# Substitutions in a minibinder against RIM1

Our target was the mitochondrial single-stranded DNA-binding protein RIM1 from Wickerhamomyces.

Target sequence: MLRSSVFSGLRTSARSFSSSPVSRASSYASTTFIGRVGQDLQETEASSGRKYLRYNIAVQQRKDLPVNWFPIMVFNEQQVSFMTQYIKKGAMVHVEALPEAQTLEGEDGSRQFRVSFIQKSVNLLSNPNSSEGAQ

Starting minibinder: SYEEEMKDIARDRVKEYVKEGMSPRKATIEAFELYSAFARYVFDELEEEAEEGDEEVEELLEELAEFYKDYKANLKKRVKKLYKLYKNQ

Predicted structure:
């Protein structure tokens, strides 16, 4: 799973000389989740053959508070394959995702605000106990 | 192509929503959300692969942005037509 990124890349690991005035201000938003996978993972296959996945991450900072659920979309096919093979419901994961906000107008002029989270990376931190399989 | 994948992802979503009995308005919103998220993912992946100043990638990004805008403008009609087709099955 090798890819270059703006924040860490092999091309930028060493000090490089830069004398060019490169000025491209860009806005960027990123979200980090550490939480549990809320469901058994099943891929969806589009007619084109592309596999993708939607799931929820459960985040609970205290046991006596409600769980916060965040919907995650996965379009990286290698991640889909990895997650469906190795990540069980209840697994603790570290996910980096891009948030994308959308506003749609209804026919009555009302607005609906939605935020989607597009997975960029996933790391399995731990799977739950295998006690149900040990019976 | 990405244009075909974008269309297929939205179509697959409508099929699922028709099976679940979702209203055309909600199905349109959900299909647009999925389409927009996939487009964002594609743009980000292309920018990560591109070297600074890669004119071919910049031209591709501009073409995909125009396709995205046109597809977005017609998505509601497209979802509504597909929903009617599948509702009677």
């Amino acid at each position: 799973m090798l890819r270059s990124s703006v924040f860490s890349g092999l091309r930028t690991s060493a000090r490089s000389f830069s004398s060019s005035p490169v000025s491209r201000a860009s806005s960027y938003a990123s979200t980090t989740f550490i939480g549990r996978v809320g469901q058994d993972l099943q891929e969806t296959e589009a007619s084109s053959g592309r596999k993708y996945l939607r799931y929820n991450i459960a985040v609970q900072q205290r046991k006596d508070l409600p769980v916060n659920w965040f919907p995650i979309m996965v379009f990286n096919e290698q991640q889909v394959s990895f997650m469906t093979q190795y990540i069980k419901k209840g697994a603790m994961v570290h996910v980096e995702a891009l948030p994308e906000a959308q506003t749609l107008e209804g026919e009555d002029g009302s607005r609906q605000f939605r935020v989607s989270f597009i997975q960029k990376s996933v790391n399995l931190l731990s799977n739950p106990n295998s006690s149900e399989g040990a019976q | 192509s990405y244009e075909e994948e974008m269309k297929d992802i939205a179509r697959d979503r409508v099929k699922e929503y028709v099976k679940e009995g979702m209203s055309p308005r909600k199905a349109t919103i959900e299909a647009f959300e999925l389409y927009s998220a996939f487009a964002r993912y594609v743009f980000d992946e292309l920018e990560e692969e591109a070297e600074e100043g890669d004119e071919e990638v910049e031209e591709l990004l501009e073409e995909l942005a125009e396709f995205y805008k046109d597809y977005k403008a017609n998505l509601k009609k497209r979802v509504k037509k597909l929903y009617k087709l599948y509702k009677n099955q």

Every structure here was modeled rather than measured, so take each effect on binding as a prediction.

## E51A

We began with E51A in the binder's second helix. The starting design could not be placed reliably on the target, so E51 had no contacts to read.

Judged against that start, the candidate's predicted hold was firmer, and it became the working design. A51 had no lasting partner, so contacts did not explain the gain, though alanine generally suits a helix.

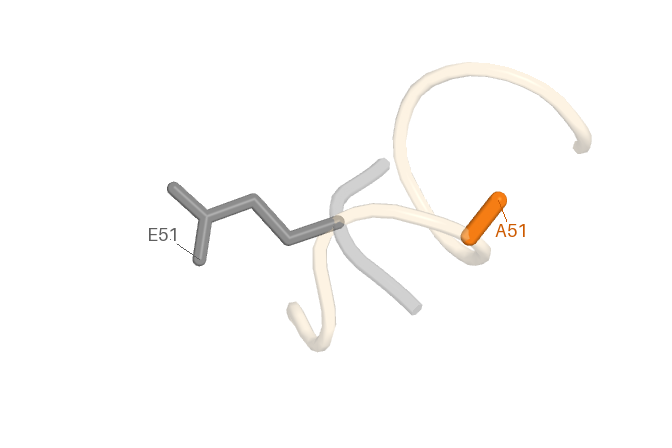
E51A, with no target residue near enough to draw; close-ups show old side chains gray, new ones orange and target residues blue. Here and below, any dashes link polar atoms that lie close in one sampled model; the text counts only contacts that most of the models share.

## D12N/R40H

Next came D12N/R40H. In the first helix, D12 lay against target A46 and hydrogen-bonded to S47. In the second, R40 rested on target L98 and formed a salt bridge with E100.

In silico, affinity fell far below the working design's, and the candidate had no dependable pose. Histidine is shorter than arginine and mostly uncharged, so it may have failed to hold target E100, but D12N could also have contributed.

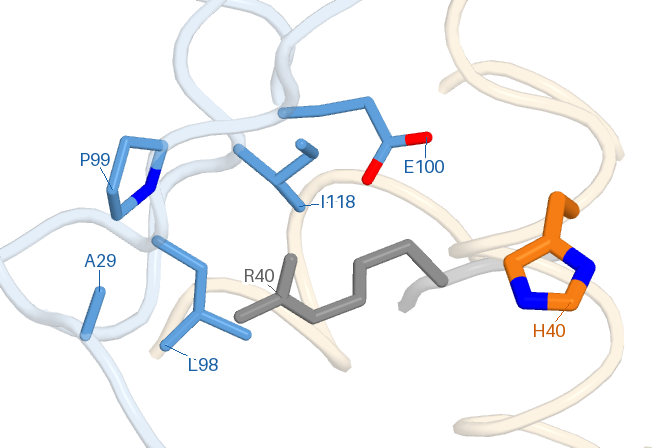
R40H with target L98, P99, E100 and I118.

## I9F/R13E

I9F/R13E changed the first helix, where I9 touched target F75 and R13 sat near another positive charge, target R54.

Applied to the working design, the pair was predicted to favor binding, and we kept it. The binder shifted: F9 grazed target S48, while E13 met A46 and hydrogen-bonded to the S47 backbone. Binder K76 gained a salt bridge to target E105. Relief of charge repulsion was a plausible reason, though neither substitution was tested alone.

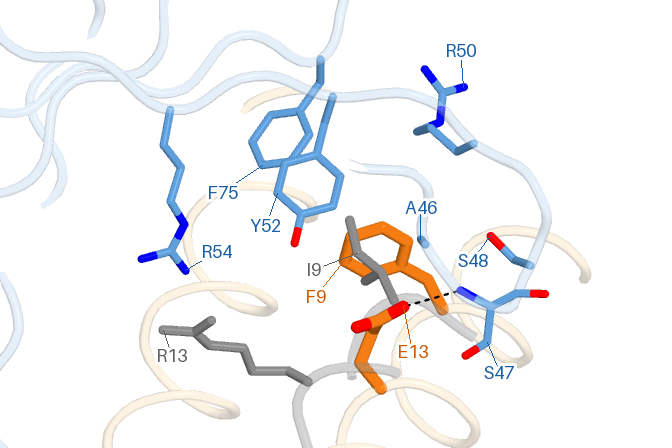
I9F/R13E with target A46, S47, S48, R54 and F75.

## D12N/E16R

D12N/E16R altered two first-helix acids that, in this pose, only brushed target S47.

The model suggested lower affinity than before. N12 settled against target A46, R16 came near target R54, and binder E13 traded its contacts with A46 and S47 for a hydrogen bond to Y52. Repulsion between the arginines may have displaced the helix, or the loss of D12 may have mattered.

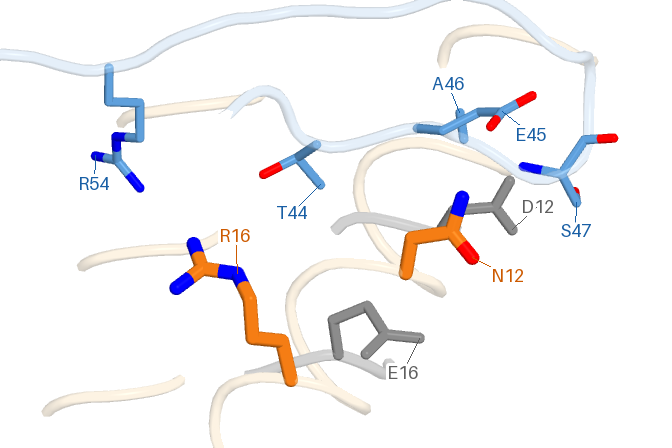
D12N/E16R with target A46, S47 and R54.

## L34I/F38P

Now consider L34I/F38P in the second helix. L34 nestled against target Y52 and F75, and F38 against R50 and F75.

Relative to the working design, this candidate was predicted to bind far worse, and no trustworthy pose emerged. Proline likely disrupted the helix while removing an aromatic contact. Isoleucine's branching may also have fitted poorly.

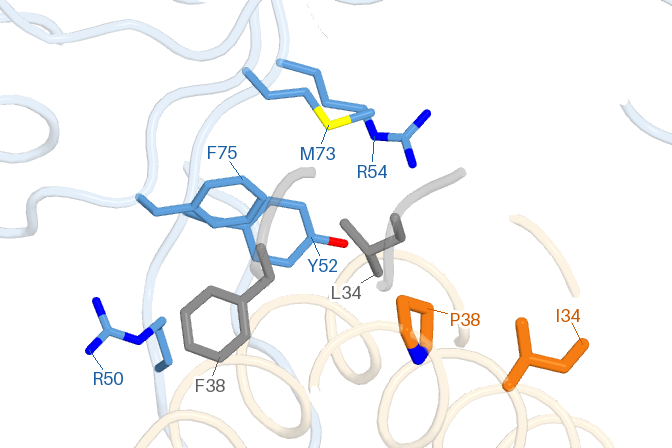
L34I/F38P with target R50, Y52 and F75.

## E13K/P24N

In E13K/P24N, E13 had been touching target A46 and the S47 backbone, while P24, at the start of the second helix, had no regular partner.

Judged against the working design, the computed hold was much looser. K13 hydrogen-bonded to target Y52, and N24 stayed unengaged. The binder moved, separating its L34 from target Y52 and its K76 from E105. A positive charge at position 13 again seemed unwelcome, although losing the proline could have contributed.

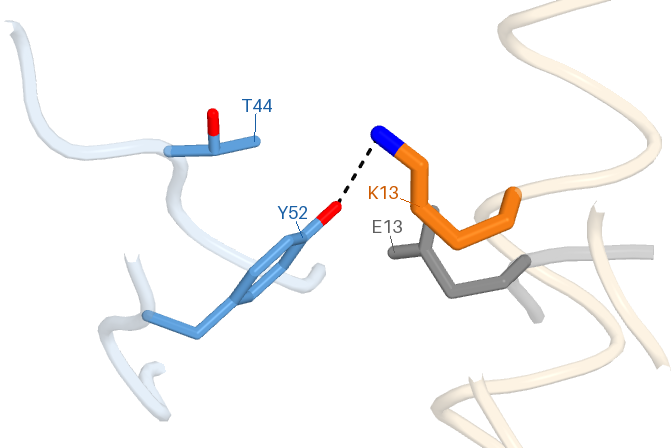
E13K with target T44 and Y52.

## I29N/F32K

I29N/F32K made two second-helix positions polar. I29 had leaned on target L104, and F32 had no consistent contact.

In silico, affinity improved, and this became the working design. In a shifted pose, both new residues touched target L104, with N29 hydrogen-bonding to the E105 backbone and K32 to the T103 backbone. Binder R25 also reached target E105 and G106. This strand apparently offered backbone groups that hydrocarbon side chains could not satisfy.

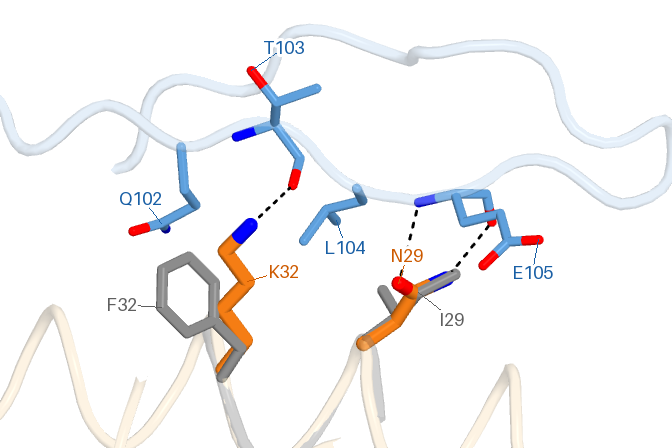
I29N/F32K with target Q102, T103, L104 and E105.

## E33V/Y35F

Along the same helix came E33V/Y35F. E33 lay against target M73, and Y35 made no persistent contact.

Applied to the working design, the pair favored binding in the model, and we carried it forward. V33 fitted against target L104 and R114, while F35 remained unengaged. Binder F9 gained target R50 and D12 hydrogen-bonded to S47, although binder E30 lost its salt bridge to R54. Valine probably suited the leucine surface better than an acid would, but an indirect effect of F35 remained possible.

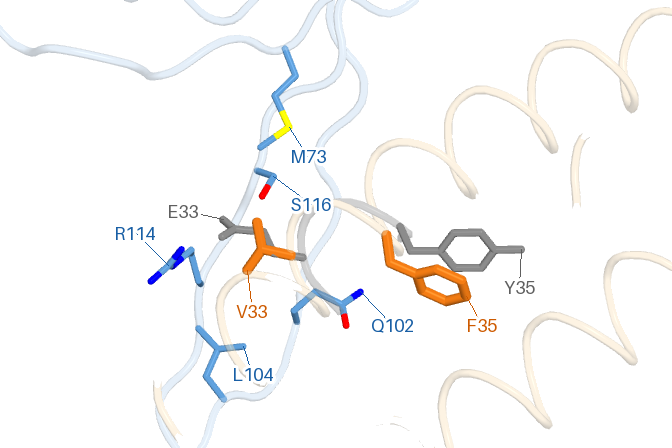
E33V/Y35F with target M73, L104 and R114.

## E52A

E52A removed a second-helix glutamate that had no stable partner on the target.

The model suggested that affinity stayed about where it was, so the working design stood. A52 found no partner either, consistent with a position contributing little.

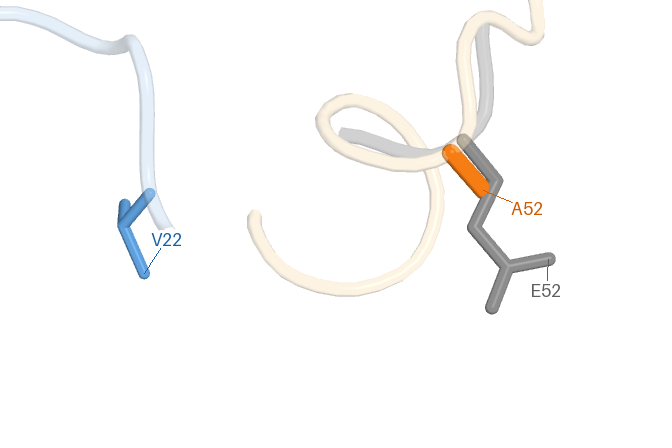
E52A with target V22.

## R11F/E66V

R11F/E66V replaced charged residues in the first and third helices, neither in regular contact with the target.

Relative to the working design, the candidate was predicted to bind worse. The new side chains stayed off the interface, but binder K72 lost its hydrogen bond to target Q102. Any effect was presumably indirect.

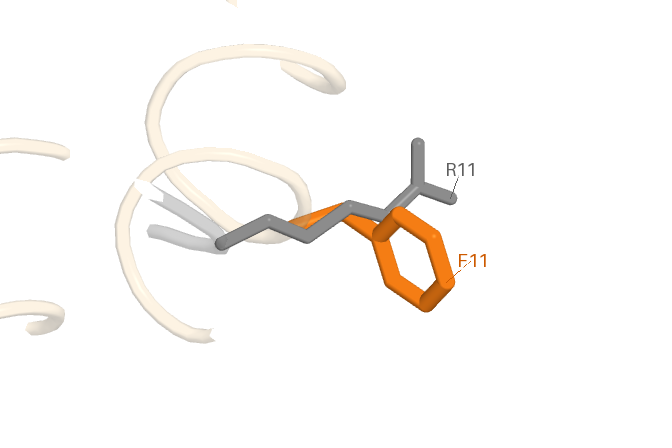
R11F, with no target residue close enough to show.

## K69R/K87L

K69R/K87L changed two third-helix lysines that made no lasting target contact.

Judged against the working design, the predicted hold was looser. Neither replacement engaged the target. Despite some new packing elsewhere, binder D12 lost its hydrogen bonds to target S47, and binder E13 lost a salt bridge it had by then formed with R54. Those losses may have mattered, but their cause was unclear.

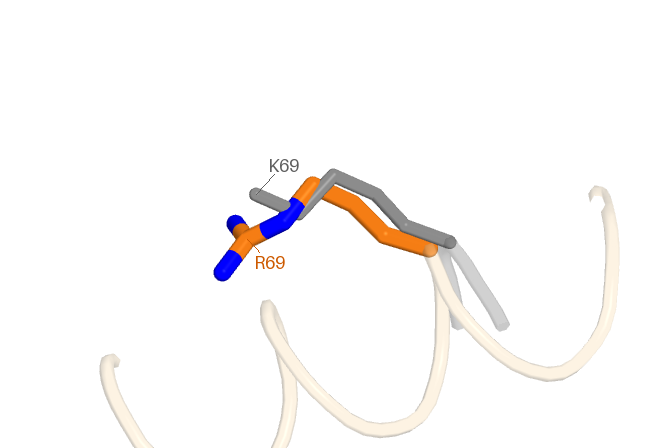
K69R, with no target residue within drawing range.

## D54S/E58A

D54S/E58A removed acids from a binder loop and the third helix, neither with a steady partner.

In silico, affinity was on par with the working design, which we retained. The replacements were also unengaged. Binder E48 lost its salt bridge to target K120, suggesting that this pairing was dispensable.

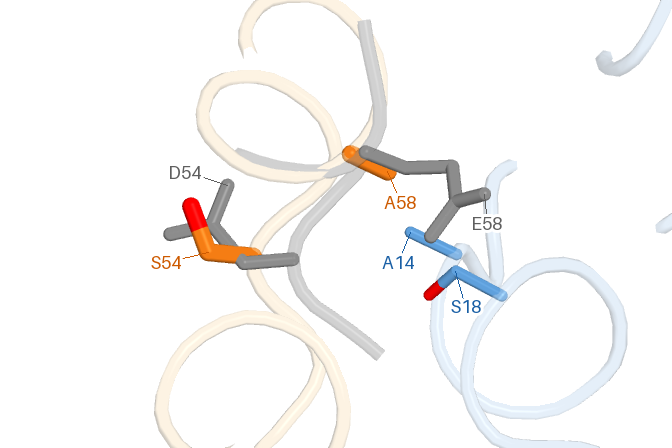
D54S/E58A with target A14 and S18.

## E5M/Y68R

Then came E5M/Y68R. E5, in the first helix, formed a salt bridge with target R50, and Y68, in the third, lightly touched E100 and Q102.

Applied to the working design, the pair was predicted to disfavor binding strongly. M5 only skimmed target R50, while R68 formed a salt bridge with E100. Binder F9 lost target R50, E48 lost K120, and K72 lost Q102. The new charge pair apparently could not repay the disruption.

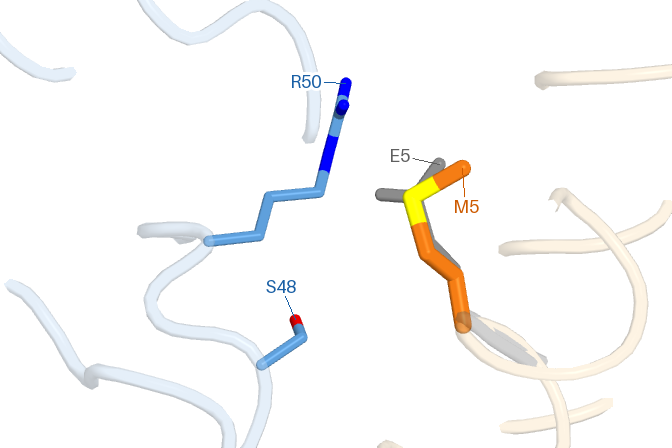
E5M with target S48 and R50.

## K19A/Y83W

K19A/Y83W involved first- and third-helix residues with no sustained target contacts.

The model suggested essentially unchanged affinity, and we did not adopt the pair. A19 and W83 stayed clear of the target, which probably explained the tolerance.

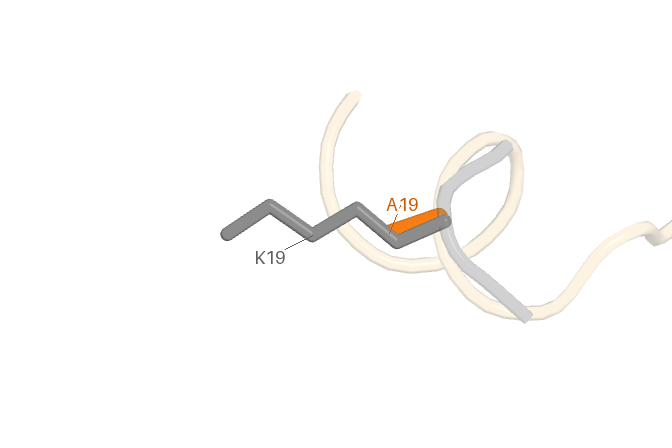
K19A, with no target residue nearby to draw.

## L34E/A51I

L34E/A51I returned to the second helix, where L34 sat against target Y52 and F75, and A51 grazed V22.

Relative to the working design, the candidate was expected to bind much worse. E34 formed a salt bridge with target R54 and touched M73, while I51 met target R24. Giving up leucine's fit against the aromatic rings was the likelier cost, though the bulkier I51 could have shared the blame.

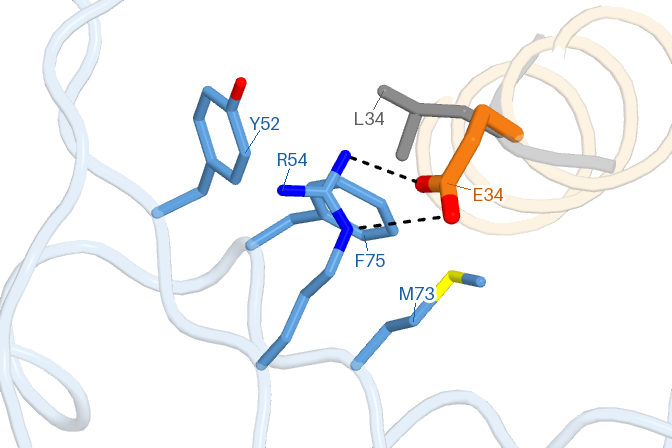
L34E with target Y52, R54, M73 and F75.

## A37G/L60E

In A37G/L60E, second-helix A37 was tucked against target M73, F75 and I118, while third-helix L60 had no regular partner.

Judged against the working design, the modeled hold was neither firmer nor looser, so we moved on without it. G37 kept only faint contact with those residues, and E60 found none. Binder R40 gained target I118, perhaps compensating, while binder S36 and K72 lost contacts with target Q102.

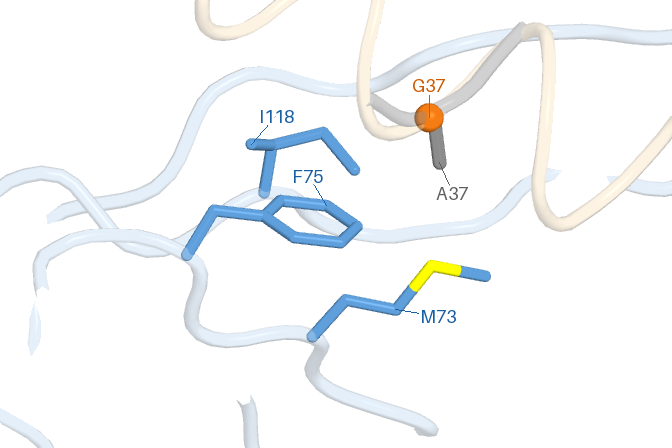
A37G with target M73, F75 and I118.

## Y68F

Y68F removed just the hydroxyl from the third-helix tyrosine that brushed target E100 and Q102.

In silico, affinity declined sharply from the working design's. F68 had no lasting target contact, the pose shifted, and binder E13 gained a hydrogen bond to target Y52. Such light contacts hardly explained so large a loss. Since the candidate with arginine here had also fared badly, tyrosine may have helped position the binder.

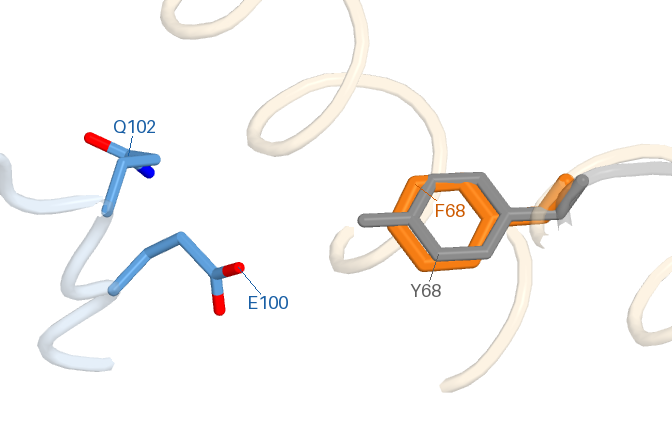
Y68F with target E100 and Q102.

## What the predictions favored

The best design carried I9F/R13E/I29N/F32K/E33V/Y35F/E51A. It had a confidently modeled interface and was predicted to bind far better than the start.

Final sequence: SYEEEMKDFARDEVKEYVKEGMSPRKATNEAKVLFSAFARYVFDELEEEAAEGDEEVEELLEELAEFYKDYKANLKKRVKKLYKLYKNQ

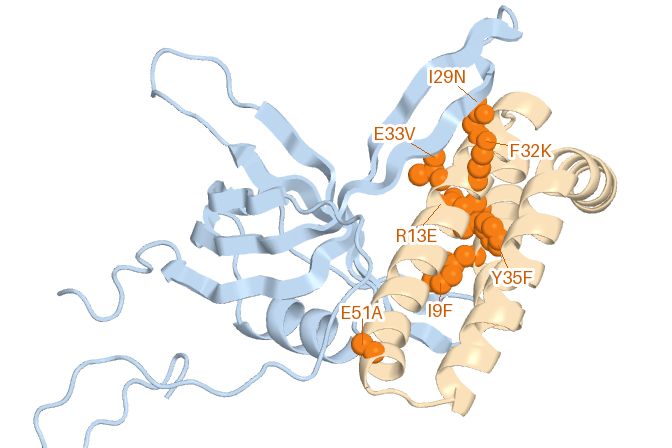
The final complex, with the target pale blue, the binder pale orange and side chains that differ from the start as orange spheres.

So what did this target want? The predictions favored a hydrophobic center, with binder F9, L34, A37, F38 and Y41 around target F75, and binder V33 against target L104. Beside it, polar N29 and K32 bonded to the target backbone at E105 and T103, as D12 did at S47.

Around that center, they favored complementary charges. Binder acids E5, E13 and E30 met target R50, R54 and R114, respectively, and D44, E45 and E48 met K120. Binder bases R25, R40 and K76 met target E107, E100 and E105.

Mostly on the evidence of paired substitutions, they argued against positive charge at binder positions 13 and 16, an acid at 34, proline at 38, and giving up D12 or R40. The clearest single warning was to keep the binder's Y68, however slight its contacts looked.